A tyrosine on one of the target's strands lies among serines and nonpolar side chains, where two helices of a 74-residue minibinder meet it. The target is a PEP-CTERM sorting domain-containing protein from Acidibrevibacterium fodinaquatile.

Target sequence: MALRQGAKLGWLAGAAMLVLAQPAWAGLTLSFSEVDAGAGTATATDTVGNGGLIATGTPGTYAFSFYGNDYLLSGTLSTETGTIGPQTTLPGFALTTSSFFVSDGAGTLTITVSDTGLSLPSWSSPVIGTVAGQNGSAITQITATFATSSDNGINYSPIGTALSFSPPASSFGGVTSGSGAGLDALEATVTIVTAGGFSINDLSLSETNPVPEPASLALLGAGLAGLVFARRRRVTAVRSSEN

Starting binder: DNEKFKDPDKEEFKIFREILIEIQEELLENGKPDDAYIEARIKELMEDKDDDDDPDLFERAINFLKDFLEPLVQ

The predicted pose of the binder on its target:
Amino acid sequence: MALRQGAKLGWLAGAAMLVLAQPAWAGLTLSFSEVDAGAGTATATDTVGNGGLIATGTPGTYAFSFYGNDYLLSGTLSTETGTIGPQTTLPGFALTTSSFFVSDGAGTLTITVSDTGLSLPSWSSPVIGTVAGQNGSAITQITATFATSSDNGINYSPIGTALSFSPPASSFGGVTSGSGAGLDALEATVTIVTAGGFSINDLSLSETNPVPEPASLALLGAGLAGLVFARRRRVTAVRSSEN
Amino acid sequence: DNEKFKDPDKEEFKIFREILIEIQEELLENGKPDDAYIEARIKELMEDKDDDDDPDLFERAINFLKDFLEPLVQ
């Protein structure tokens, strides 16, 4: 079966007609849903398989675009890159817009990212949801919710409290967290309400489950024995916020 | 970047959106052409869709459209 459906910009013409039975556990998905007072609806569902998530030169990082009636977005979506190398990666996903325009139409844009088939450190590390951005003047409400799944995206349970900004200041941001066992999927949803007017905005959205620092770093320190035996240091998890 | 472009008005938004759709359709059909082709194509489409012959609008359009498309052509 050739899986080229959904790669066309024709999905901007009003229907994401994904009538093919796609595997429920097909990994990274980015969805857009726009409802406008005067312009109607526009939707898109982007995957690697349908060409809506376009490979970049960086493994695990994909380009996306959305050509809505009153919303133009482009940017990158990164997924879990695994635990290659000595530095802990942040299992999960991160979306960053490069361009985000809202025209003077009133409406609602909903952005949903999900990622399935993950291997999450489910027993001691919180899942962390983060949303941040800059608001020009068109946005009147932003709501972000985050969820996890232990059945590969069949059922999602919310984590933390939904983040809400109304009206957002010129910059906004929030963090929430939750825990779960046996987690293998993540989902984040952002709903953006606009009241007309236009401005350039940016949006960052992530949901991650930090990998605990491997014991091998502690063993490496102990293997260098004479240098640090009198002074045990706890290995500090890399925080996602600075630098 | 400290360069601040004027936000497009509603008519400019429509023009930019139409240009983006045409270029992305070409990228999907023909693969990933180089940056010089993309810029020349934006220039060609912008001249076709805007009769005002406004050099400032044209420069803003080029910069906006290149920034929008940058993730897609990388």

All structures and outcomes here are computed predictions about the interface, not measurements. Mutations are always in the binder, and each variant is compared with the working design, the best so far.

Problem: Binder F68 touches target S65, Y67, L72, L73, S74 and S99. Does F to T at position 68 compromise binding?

Solution: Yes, predicted binding is compromised. No reliable pose emerges, but threonine may be too polar for this patch.

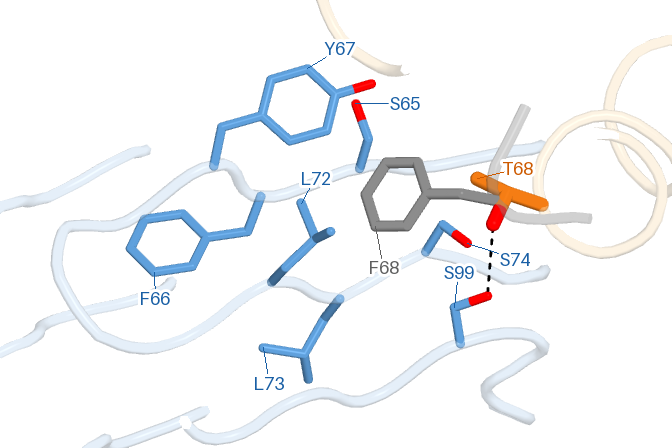
F to T at position 68, old side chain gray and new orange, with target residues including Y67, L72 and S74 in blue. The close-ups each come from a single predicted structure, whose polar contacts are dashed; the text follows the consensus of the predictions, so the two can differ.

Problem: Binder D7, in a loop, touches target F198 and S199. Does D to H at position 7 at least match the working design?

Solution: Yes, it is predicted to surpass it by far, and is kept. H7 rests against target F198, whose ring probably prefers another ring to a carboxylate.

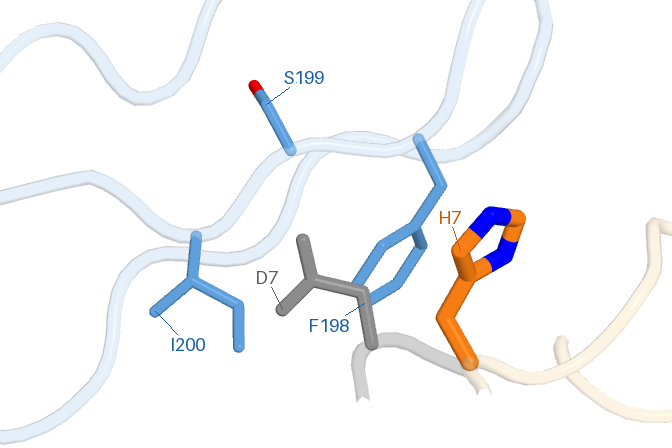
D to H at position 7, with target F198, S199 and I200.

Problem: Binder K10 forms a salt bridge with target D70 and hydrogen-bonds to target D104's backbone. How does binding shift, if at all, with K to R at position 10?

Solution: Predicted binding shifts sharply downward. R10 keeps the bridge but bonds to target S103 instead; its broader tip may fit poorly.

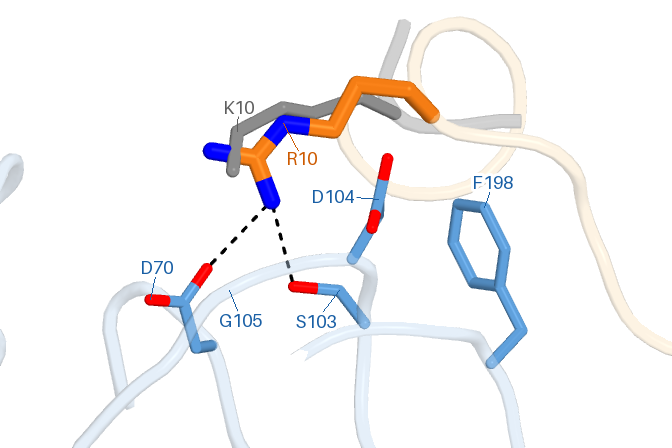
K to R at position 10, with target D70, S103 and D104.

Problem: Binder L20, on the first helix, leans on target Y67. Would L to A at position 20 be a step backward?

Solution: No, a predicted step forward, and it is kept. A20 still touches target Y67 and adds a backbone hydrogen bond to it. Binder F13, F16 and F64 gain contacts, suggesting that alanine lets the helices settle closer.

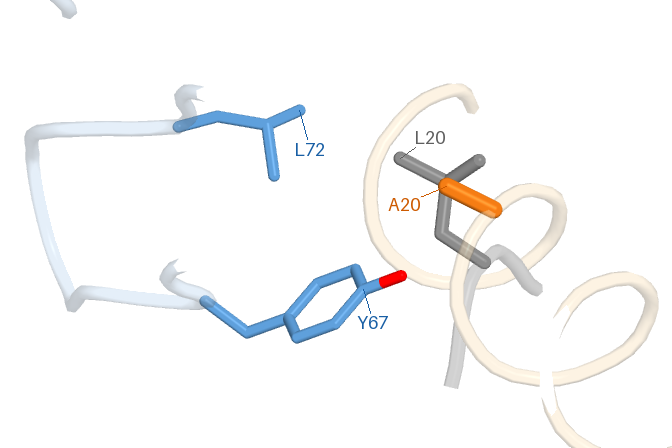
L to A at position 20, with target Y67 and L72.

Problem: Binder Q24 hydrogen-bonds to target S65 and Y67. Is the binder improved by Q to E at position 24?

Solution: It appears not; predicted binding worsens. E24 keeps the same contacts, so they do not explain the loss, though a partly buried charge might.

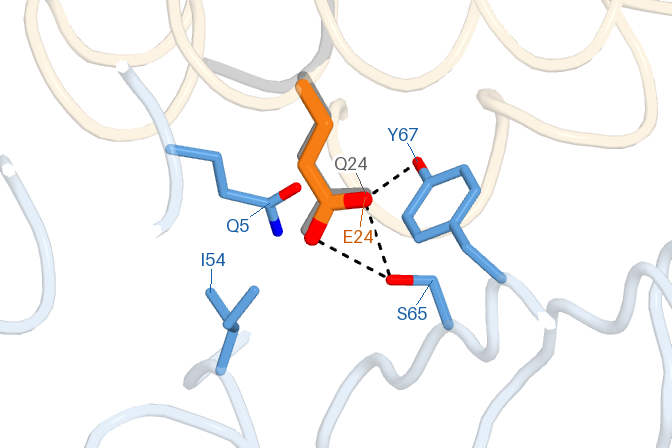
Q to E at position 24, with target S65 and Y67.

Problem: Binder F5 has no steady contact, binder L72 touches target I54, and binder Q74 meets target T56 and G57. Do F to L at position 5, L to S at position 72 and Q to H at position 74 compromise binding?

Solution: Yes, severely, in the prediction, and the pose is uncertain. Losing nonpolar contact at position 72 is plausible, but no cause is isolated.

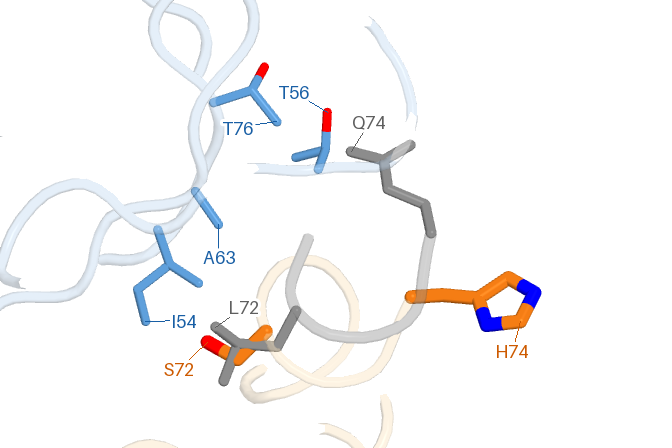
L to S at position 72 and Q to H at position 74, with target I54 and T56.

Problem: Binder F64, on the third helix, touches target L72, S99, F101 and I200; binder E70 grazes target S98, and binder F5 has no steady partner. Does a variant with F to M at position 5, F to I at position 64 and E to F at position 70 measure up to the working design?

Solution: No, it is predicted to fall short. I64 reaches only target F101, which binder F16 loses, while M5 and F70 add nothing. Thinner nonpolar coverage may be responsible.

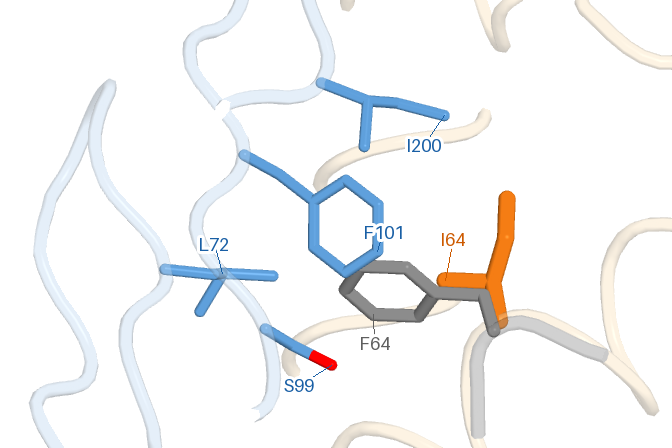
F to I at position 64, with target L72, F101 and I200.

Problem: Binder D67 makes a backbone hydrogen bond to target S98. Does binding shift with D to H at position 67?

Solution: Modelled binding shifts downward. The bond survives, but the pose moves and binder F13, F16 and R17 lose contacts, suggesting an indirect cost.

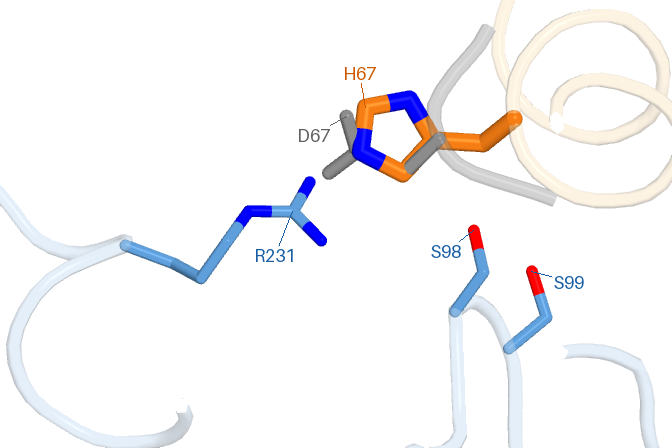
D to H at position 67, with target S98 and S99.

Problem: Binder A20 meets target Y67, binder Q24 bonds to target S65 and Y67, and binder E70 skims target S98. Would A to G at position 20, Q to R at position 24 and E to R at position 70 be a step backward?

Solution: Yes, predicted binding worsens greatly. G20 keeps only its backbone bond, R24 loses the hydrogen bond to target Y67, and R70 remains peripheral. The pose moves and binder F13 loses contacts, perhaps because the hold on the tyrosine loosens.

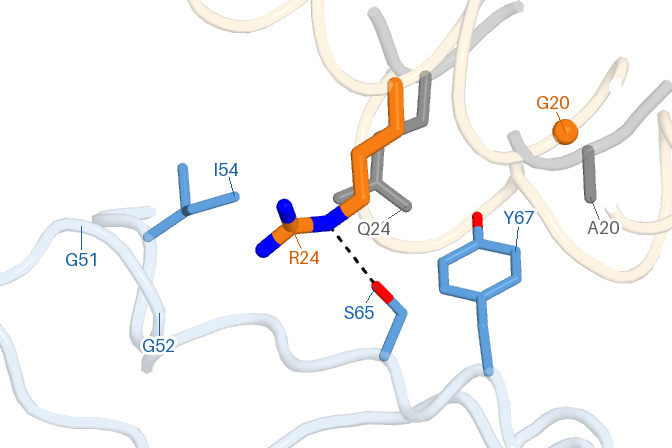
A to G at position 20 and Q to R at position 24, with target S65 and Y67.

Problem: Binder A36 has no steady contact, binder F68 spans the patch around target S74, and binder L72 touches target I54. Is the binder improved by A to E at position 36, F to V at position 68 and L to F at position 72?

Solution: It appears so in the prediction, and all three are kept. E36 stays unengaged, V68 retains target Y67, L72, S74 and S99, and F72 extends to target A63, F64 and S65. The new ring may offset the smaller valine, though no mutation can be credited alone.

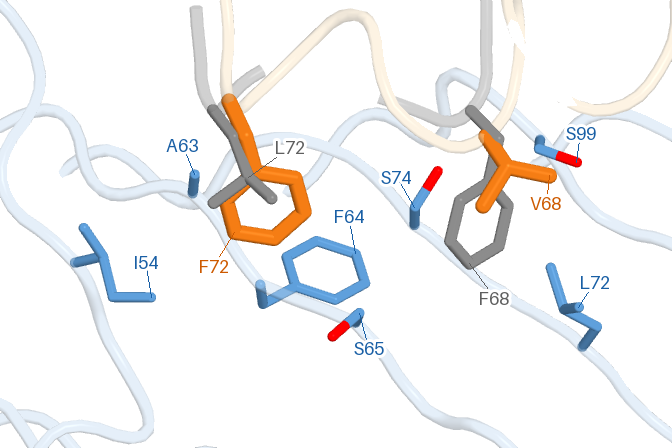
F to V at position 68 and L to F at position 72, with target I54, A63 and S74.

Problem: Binder R17 touches target Y67 and hydrogen-bonds to the target backbone at G68 and N69. Does R to K at position 17 compromise binding?

Solution: No, predicted binding is about the same, and the working design keeps R17. K17 loses only the bond to target N69, which seems dispensable.

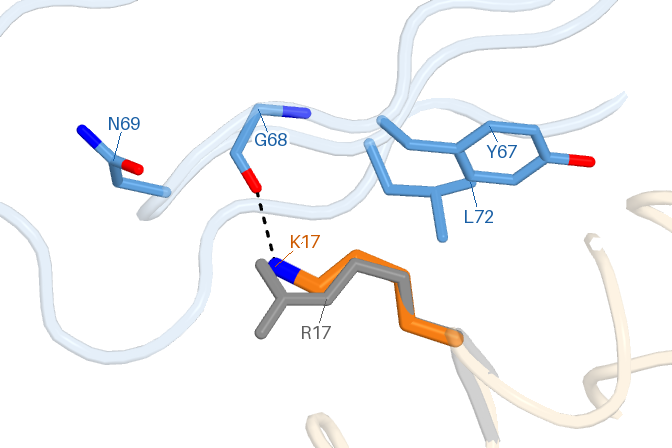
R to K at position 17, the old binder overlaid on the new pose, with target Y67, G68 and N69.

Problem: Binder D67 still makes its backbone bond to target S98. Does D to H at position 67 clear the bar set by the updated working design?

Solution: No, the prediction falls short. The bond persists, while binder H7 and P8 leave target F101 and binder V68 trades target S99 for it. Again the cost looks indirect.

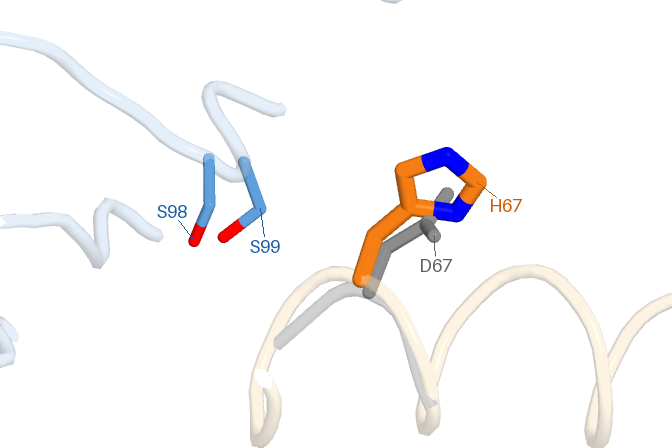
D to H at position 67, with target S98 and S99.

Problem: Binder P8 touches target F101, binder Q24 bonds to target S65 and Y67, and binder D67 to target S98. How does binding respond to P to I at position 8, Q to E at position 24 and D to H at position 67?

Solution: Computed binding shifts downward. I8 meets target F198, E24 keeps its bonds and H67 adds target S99, but binder H7 and F13 lose target F101. The latter two mutations each hurt alone, so they probably contribute.

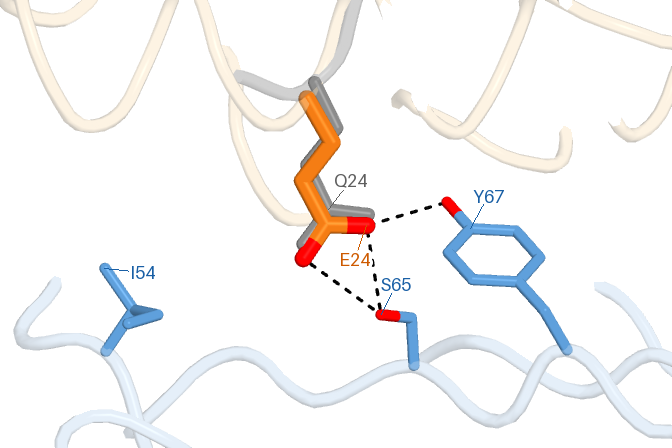
Q to E at position 24, with target I54, S65 and Y67.

Problem: Binder F13 covers target L72, F101 and S103, while binder L28 and F72 both touch target I54. Would F to L at position 13, L to F at position 28 and F to Y at position 72 be a step backward?

Solution: Yes, a large predicted one. F28 keeps target I54 and Y72 adds hydrogen bonds to target F64 and S65, but the pose moves and L13 trades target L72 and F101 for F198. Lost nonpolar contact may outweigh the new bonds.

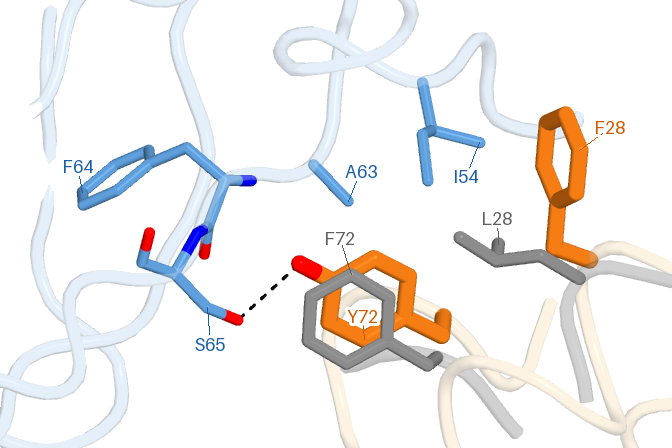
L to F at position 28 and F to Y at position 72, with target I54, F64 and S65.

Problem: Binder H7 touches target F101, F198 and I200, binder Q24 bonds to target S65 and Y67, and binder D48 has no steady partner. Is the binder improved by H to K at position 7, Q to K at position 24 and D to E at position 48?

Solution: It appears not; predicted binding worsens. K7 retains only target F198, K24 loses the hydrogen bond to target Y67, and E48 stays unengaged. Binder K10 also loses its salt bridge, and any of these losses could matter.

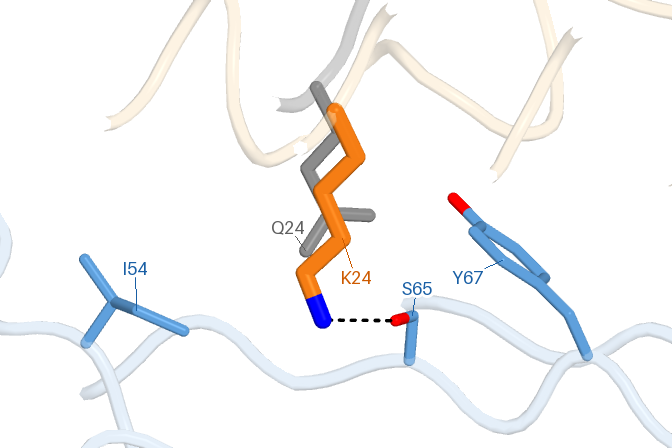
Q to K at position 24, with target S65 and Y67.

The best design overall carries H7, A20, E36, V68 and F72, and is predicted to bind far better than the start: DNEKFKHPDKEEFKIFREIAIEIQEELLENGKPDDEYIEARIKELMEDKDDDDDPDLFERAINFLKDVLEPFVQ

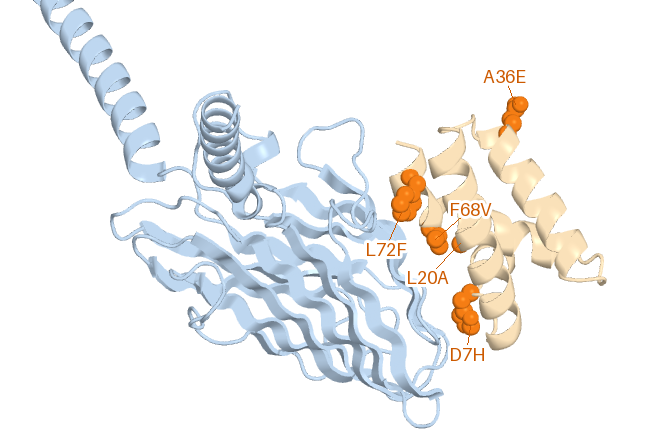
The final complex, target pale blue and binder pale orange, with side chains that differ from the start as orange spheres.

The predictions favor a binder that surrounds target Y67 with a small A20, a neutral, hydrogen-bonding Q24, and arginine or lysine at position 17. They favor histidine at position 7 beside target F198, and lysine at position 10 facing target D70. Combined mutations suggest, less firmly, phenylalanines at binder positions 13 and 64 over target L72 and F101, and a nonpolar binder V68 paired with F72, which reaches target I54 and A63. They disfavor arginine at position 10, charge at 24, histidine at 67 and threonine at 68.